Client: The target is a PIN domain nucleic-acid-binding protein from Oscillatoriales: MKRVLFDSDVVLDVLLERQPFFAASALALDAVGQGKVEGYIAGHSITNIFYLLRRHLGKEKSQEVLMNLMSKMVTAGVTDAVIRSAFSSGFKDFEDGVTYAAAAGVGVDYIVTRNIKDFRLGSIPAMLPEVFSNIILVSEGE

The starting minibinder is: MKLTEEQEKLVREFLEEHKDEIRRYRIYRDAFTPYILVVFFFKDGGLMIFYFHKNKVSKYPIPR

This is the structural model for those sequences.
Amino acid sequence: MKRVLFDSDVVLDVLLERQPFFAASALALDAVGQGKVEGYIAGHSITNIFYLLRRHLGKEKSQEVLMNLMSKMVTAGVTDAVIRSAFSSGFKDFEDGVTYAAAAGVGVDYIVTRNIKDFRLGSIPAMLPEVFSNIILVSEGE
Amino acid sequence: MKLTEEQEKLVREFLEEHKDEIRRYRIYRDAFTPYILVVFFFKDGGLMIFYFHKNKVSKYPIPR
Repeated sequence: MKRVLFDSDVVLDVLLERQPFFAASALALDAVGQGKVEGYIAGHSITNIFYLLRRHLGKEKSQEVLMNLMSKMVTAGVTDAVIRSAFSSGFKDFEDGVTYAAAAGVGVDYIVTRNIKDFRLGSIPAMLPEVFSNIILVSEGE
Repeated sequence: MKLTEEQEKLVREFLEEHKDEIRRYRIYRDAFTPYILVVFFFKDGGLMIFYFHKNKVSKYPIPR
């Protein structure tokens, strides 16, 4: 089973129904819900997601939504080793370096993000939600 | 999972309009939202997504 890390932008598209990105991101994330891939979210992304959800939905609803997400997703650990790896990664955006290092630490096969350029330095393939969905679902449709 | 009669009509109309272009379609109940997604798989590799919530439908093409 493929292991896939979902960047916070894709998750937020789904949880906040952000147009025009919602449909593609929702389809991509639902591959986890259907058990087609093992889905991961980096630990620091989870805290950022909660912060943004809380601003839009209030504390109680945000907790409910995030708990439901986490019932189907695995946290990619952001350990001391991950942070130190991010500093040496050469990524211009430190947060993206942490996301990548967390993904590498788990050994994911793909990163799904709307900002594929941000991950070009790494060897793990980064895909747009629509590209990922096409790969996962087109073969199923055969 | 079950579409309403009106939603099924929209799906059938789209299938008939593109019958030589569509290889298959599938219906998904989204795991993270209250939406039902109907994904049409085109022979050229493109997708069309209909997503239904209550009485609303949105259509989102994904080109090859």

How does it sit?

Consultant: These structures, and the effects of every substitution, are computed rather than measured. The binder lays a four-stranded sheet against the target's helices, covering target Ala23, Leu27 and Leu137. A binder loop running through Phe32 and Tyr35 reaches target Phe22, Leu29 and Lys72.

Client: The binder's Phe32 rests against target Leu29, Leu69 and Lys72, and its Phe41 against target Leu137. After F32M+F41Q, does it bind more or less avidly?

Consultant: Less avidly, the prediction suggests. The mutant has no reliable docked position. Losing two aromatic rings from largely nonpolar sites could explain that, but neither substitution can be blamed alone.

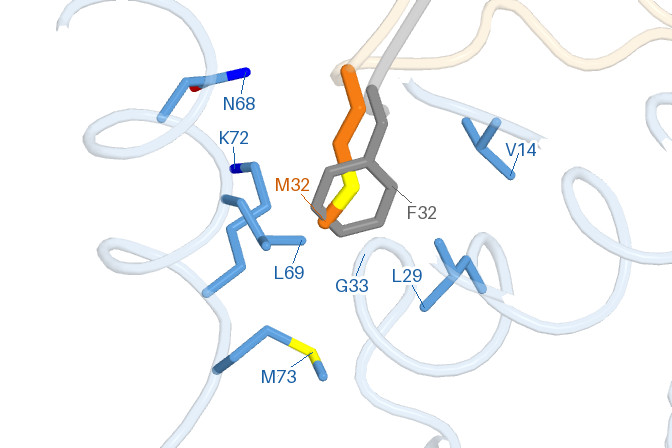
F32M near target Leu29, Leu69 and Lys72, with the old side chain gray, the new one orange and target residues blue. Here and below, any dashes link polar atoms that lie close in one sampled model; the text counts only contacts that most of the models share.

Client: What is the expected outcome of F32V alone, in that same loop site?

Consultant: Probably diminished binding, and again the placement is uncertain. Valine is hydrophobic but short, so it likely cannot span the space between the target's leucines and the lysine's carbon chain.

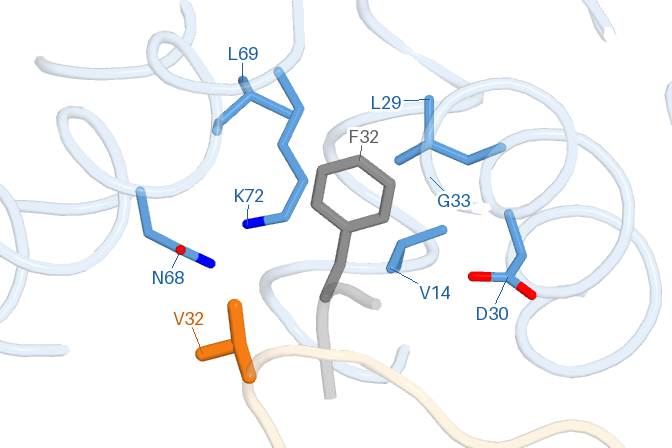
F32V laid onto the earlier design's pose, near target Leu29, Leu69 and Lys72.

Client: In that loop, the binder's Asp30 lies close to the target's own Asp30. If we introduce D30S, should we expect improvement?

Consultant: Yes, improvement is expected. Serine hydrogen-bonds to the target aspartate, apparently replacing repulsion between two negative charges with an attraction. This becomes the best design so far.

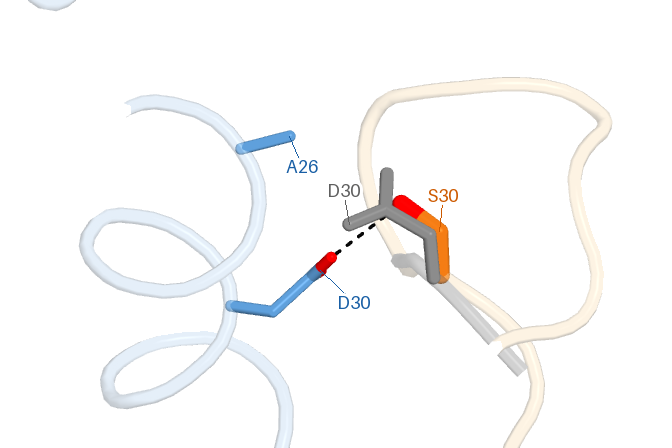
D30S beside target Ala26 and Asp30.

Client: The binder's Phe41, on strand two, now touches target Leu137 and Val138. In which direction does F41Y push binding?

Consultant: Nowhere much, as modelled. Tyrosine meets target Gly141 instead, while the binder's Leu47 picks up target Leu137, which may compensate. Phe41 stays.

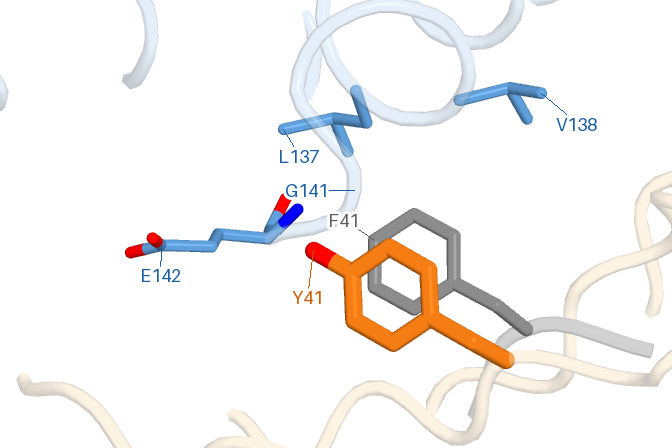
F41Y near target Leu137, Val138 and Gly141.

Client: On strand one, the binder's Tyr28 lies against target Asp30 and Gln34, hydrogen-bonding to the latter. Is binding gained or reduced with Y28F?

Consultant: A large gain is predicted, so we keep it. Phenylalanine gives up the hydrogen bond but retains both neighbors and reaches target Leu27. Several other contacts shift too, so the benefit may come from how the sheet settles in this particular design.

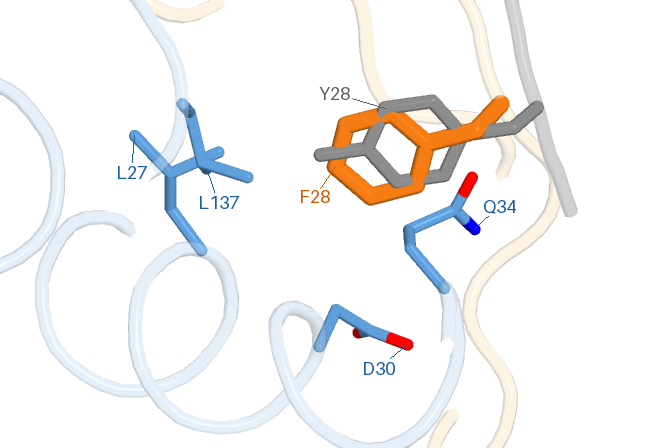
Y28F among target Leu27, Asp30 and Gln34.

Client: The binder's Ser58, on strand four, has no lasting contact with the target. Is S58G a more or less avid binder?

Consultant: More avid, by prediction, and it is carried forward. Glycine makes no contact either, but the nearby binder Tyr60 gains target Ala24 and a hydrogen bond to target Glu130, while some contacts elsewhere lapse. Added backbone freedom may let the strand adjust, though that is only an inference.

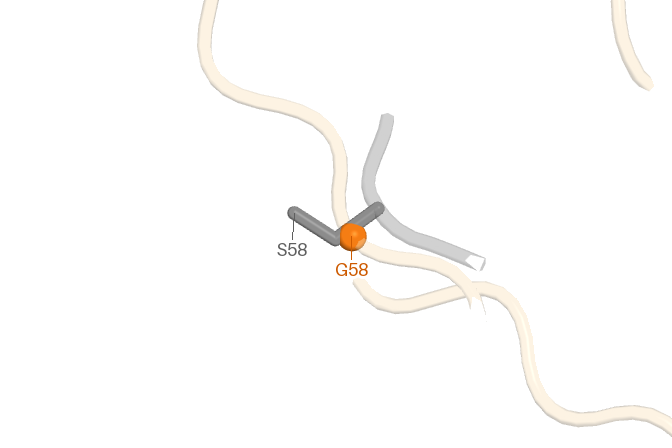
S58G, with no target residue close enough to draw.

Client: The binder's Leu47, on strand three, touches target Val138. What should we expect from L47M?

Consultant: Probably unchanged binding. Methionine reaches target Leu27, Ser133 and Asn134 but leaves Val138, seemingly an even trade. It is not kept.

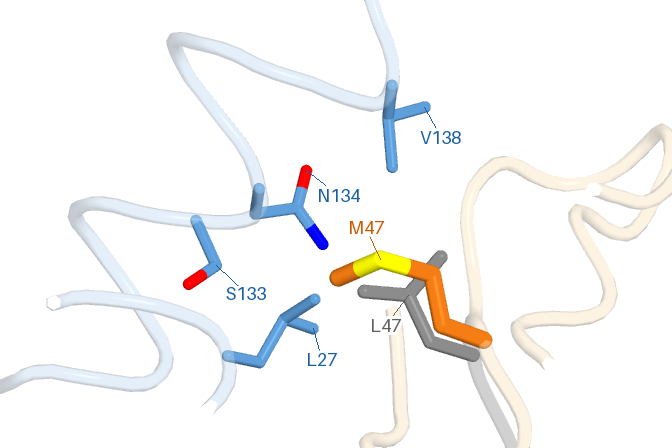
L47M among target Leu27, Ser133, Asn134 and Val138.

Client: The binder's Arg24, on strand one, leans on target Gly141. Should R24Y improve things?

Consultant: No, expect no meaningful change. Tyrosine leans on the same glycine, suggesting that this contact needs no positive charge. Arg24 remains.

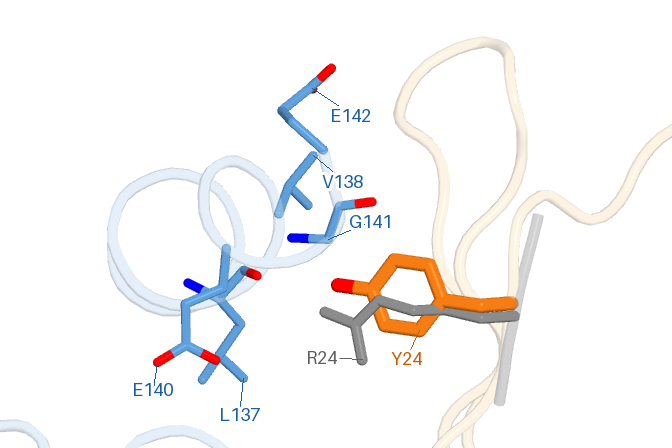
R24Y near target Val138, Glu140 and Gly141.

Client: On strand three, the binder's Ile49 covers target Ala23 and Leu27. Which way does I49M push binding?

Consultant: Steeply downward in the prediction. Methionine keeps Ala23 but loses Leu27. The binder's Phe28, Tyr51 and Tyr60 also lose their respective contacts with target Leu27, Ala23 and Ala24. Isoleucine's compact, branched shape probably lets the sheet sit snugly on this helix, so it stays.

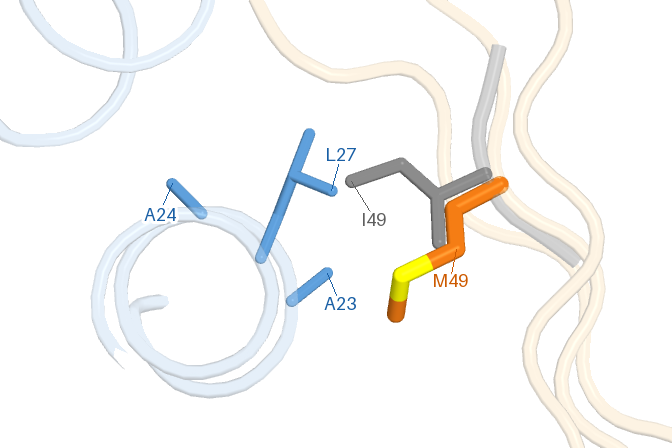
I49M facing target Ala23, Ala24 and Leu27.

Client: Back at the binder's Arg24, against target Gly141, is binding gained or reduced with R24H?

Consultant: Neither; the computed binding is unchanged. Histidine holds no consistent contact, which suggests that touching the glycine contributes little. We leave it out.

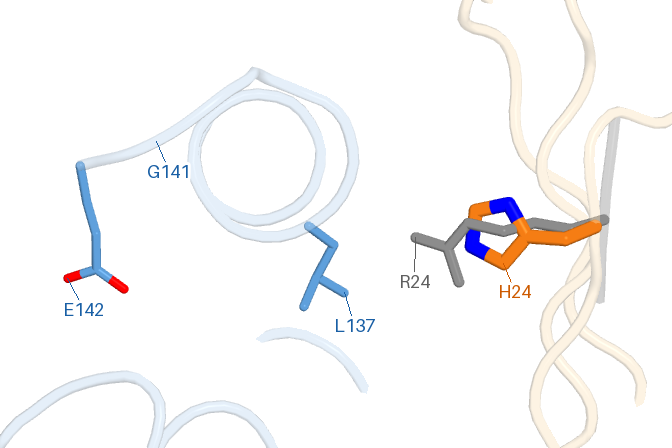
R24H near target Leu137, Gly141 and Glu142.

Client: The binder's Ile62, on strand four, touches target Glu130. After I62K, does it bind more or less avidly?

Consultant: Apparently neither; predicted binding is level. One might anticipate a salt bridge, but lysine finds no stable partner, perhaps staying in solvent. Ile62 is retained.

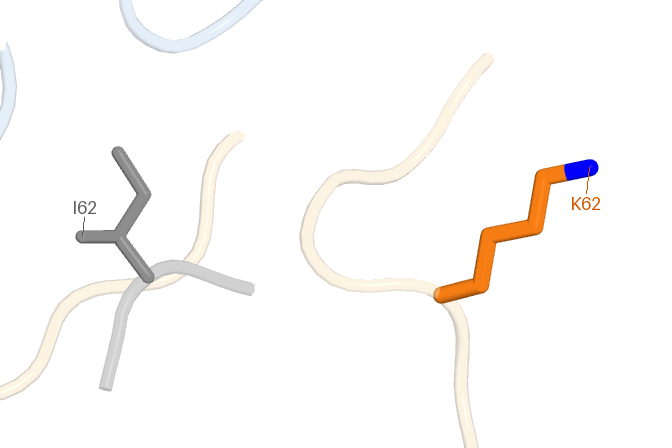
I62K, with the old binder laid onto the new pose and no target residue close enough to draw.

Client: What is the expected outcome of R29V+I62N? The binder's Arg29, on strand one, only grazes target Gln34, and its Ile62 meets target Glu130.

Consultant: Probably unchanged binding, so neither is adopted. Valine just brushes target Asp30 and Gln34, and asparagine loses touch with the target. Both positions look peripheral.

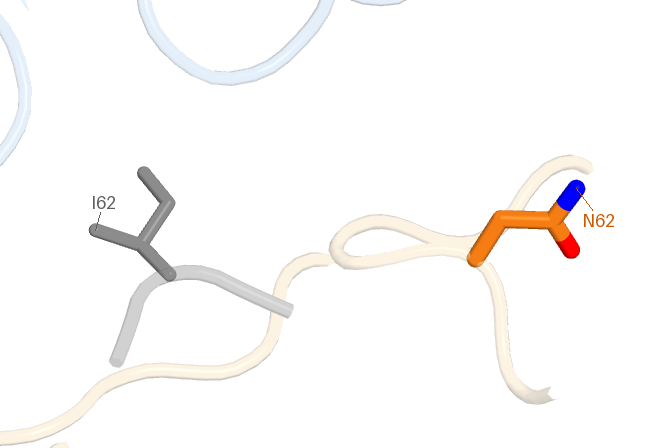
I62N, with the old binder laid onto the new pose and no target residue within drawing range.

Client: The binder's Arg26, on strand one, hydrogen-bonds to target Gln34 but sits near the positive target Lys36. Its Leu47 touches target Val138. Should we expect R26E+L47I to improve binding?

Consultant: Yes, improvement is expected, making this the best design so far. Glutamate forms a salt bridge with Lys36, while isoleucine keeps Val138 and adds target Leu27 and Ser133. The binder's Arg24 and Pro63 also gain hydrogen bonds. Charge pairing and a closer fit are both plausible causes, and this mutant cannot separate them.

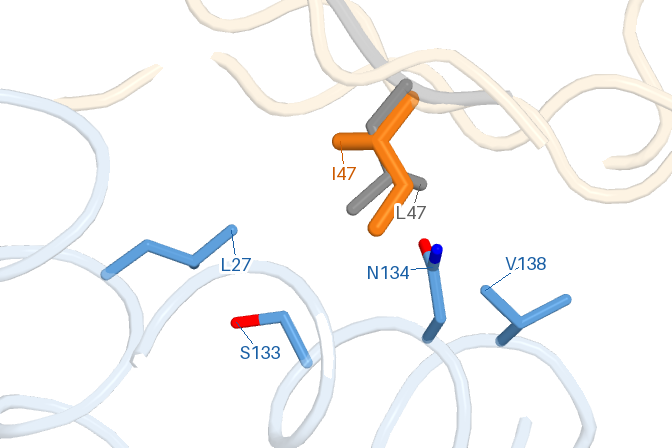
L47I among target Leu27, Ser133, Asn134 and Val138.

Client: The binder's Pro63, in the tail, now hydrogen-bonds through its backbone to target Asn134. In which direction does P63L push binding?

Consultant: Sharply downward, as computed, so proline stays. Leucine touches target Glu130 and Asn134, but that hydrogen bond disappears, and the binder's Arg24, Ile47 and Tyr60 each lose a contact. Proline's rigidity may hold the tail in a shape that suits this helix.

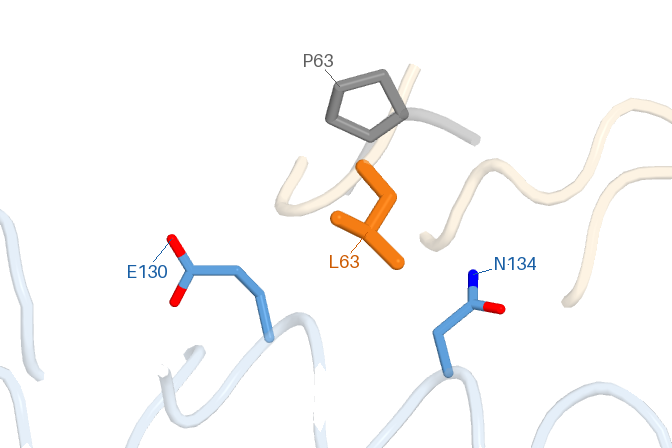
P63L beside target Glu130 and Asn134.

Client: The binder's Phe28 currently meets target Asp30 and Gln34. Is binding gained or reduced by the reversal, F28Y?

Consultant: Neither; it is predicted to be unchanged, and we keep phenylalanine. Tyrosine touches the same residues. The hydroxyl is therefore not harmful in every setting, and phenylalanine's earlier advantage seems to depend on the surrounding sequence. Its contact with target Leu27 is already absent before this reversal.

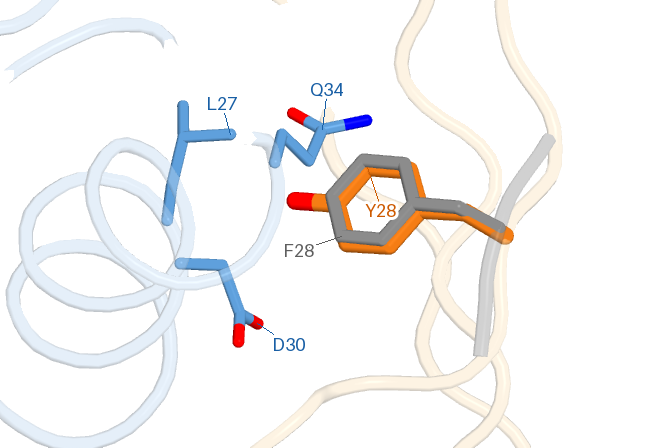
F28Y near target Leu27, Asp30 and Gln34.

Client: The binder's Glu26 pairs with target Lys36. Its Tyr51, on strand three, covers target Phe22 and Ala23 and hydrogen-bonds to target Gln19. Does E26N+Y51L bind more or less avidly?

Consultant: Less avidly, it seems from the prediction, so both are dropped. Asparagine trades the salt bridge for a hydrogen bond to target Gln34. Leucine keeps the nonpolar contacts but cannot bond to Gln19, although the binder's Tyr60 takes that over. Either substitution, or both, could be responsible.

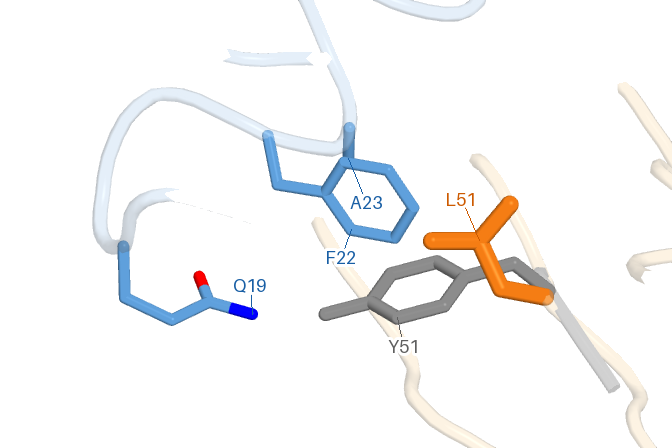
Y51L facing target Gln19, Phe22 and Ala23.

Client: The binder's Arg24 now hydrogen-bonds to the backbone of target Leu137 and Val138, besides touching Gly141. Its Gly45, on strand three, skims target Asn134 and Val138. What is expected of R24K+G45D?

Consultant: Probably unchanged binding. Lysine loses those bonds and hardly reaches Gly141, aspartate rests against Val138, and the binder's Pro63 loses its hydrogen bond. These bonds may be dispensable, or the changes may offset each other. Neither is kept.

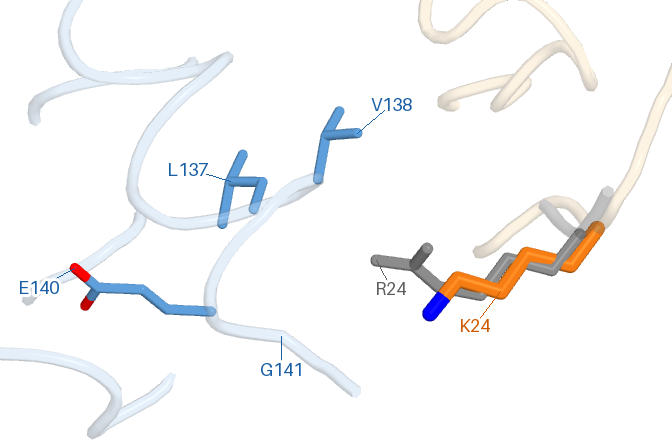
R24K near target Leu137, Val138 and Gly141.

Client: The binder's Tyr60, on strand four, lies across target Ala23 and Ala24 and hydrogen-bonds to target Glu130. If we introduce Y60I, should we expect improvement?

Consultant: No, expect a large decline. Isoleucine retains only Ala23, and the binder's Arg24 and Ile47 lose contacts too. Tyrosine probably suits this site because its ring covers the small alanines while its hydroxyl reaches the glutamate.

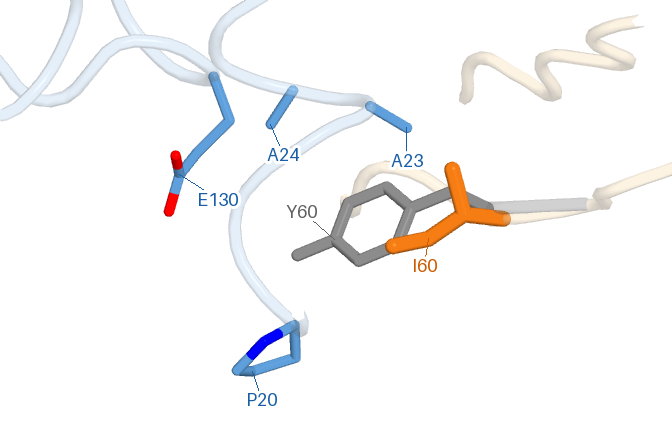
Y60I near target Ala23, Ala24 and Glu130.

Client: Which design is best overall?

Consultant: The one carrying R26E+Y28F+D30S+L47I+S58G, which has a confidently modelled interface and is predicted to bind far better than the start: MKLTEEQEKLVREFLEEHKDEIRRYEIFRSAFTPYILVVFFFKDGGIMIFYFHKNKVGKYPIPR

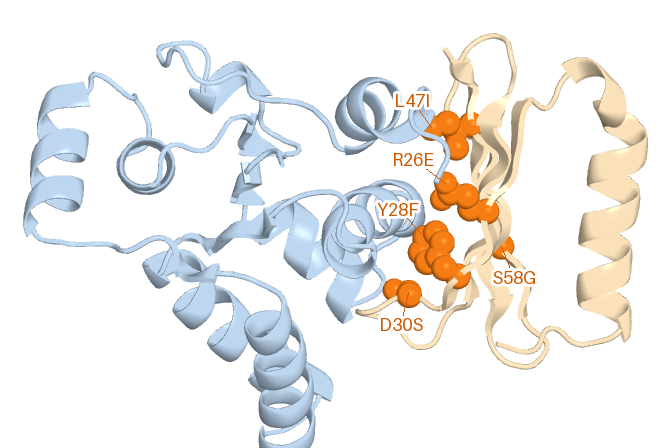
The final complex, with the target pale blue, the binder pale orange and side chains that differ from the start as orange spheres.

Client: So what does this target want from a binder?

Consultant: The predictions favor a close nonpolar fit over target Ala23, Ala24 and Leu27, supplied by the binder's branched Ile49 and aromatic Tyr60, whose hydroxyl also reaches target Glu130. They favor a large ring at binder position 32 against target Leu29, Leu69 and Lys72, proline at 63 beside target Asn134, and glycine at 58. Position 28 does well with phenylalanine, though tyrosine matches it in the final setting.

Around that core, they favor a serine at binder position 30 to hydrogen-bond with target Asp30. Glutamate at 26 opposite target Lys36, isoleucine at 47 and tyrosine at 51 also look suitable, but their support comes from paired substitutions. Binder positions 24 and 62 appear tolerant.

What the predictions disfavor is an acid facing target Asp30, valine at binder position 32, methionine at 49, isoleucine at 60 and leucine at 63. For this target, hydrophobicity alone seems insufficient without the matching shape.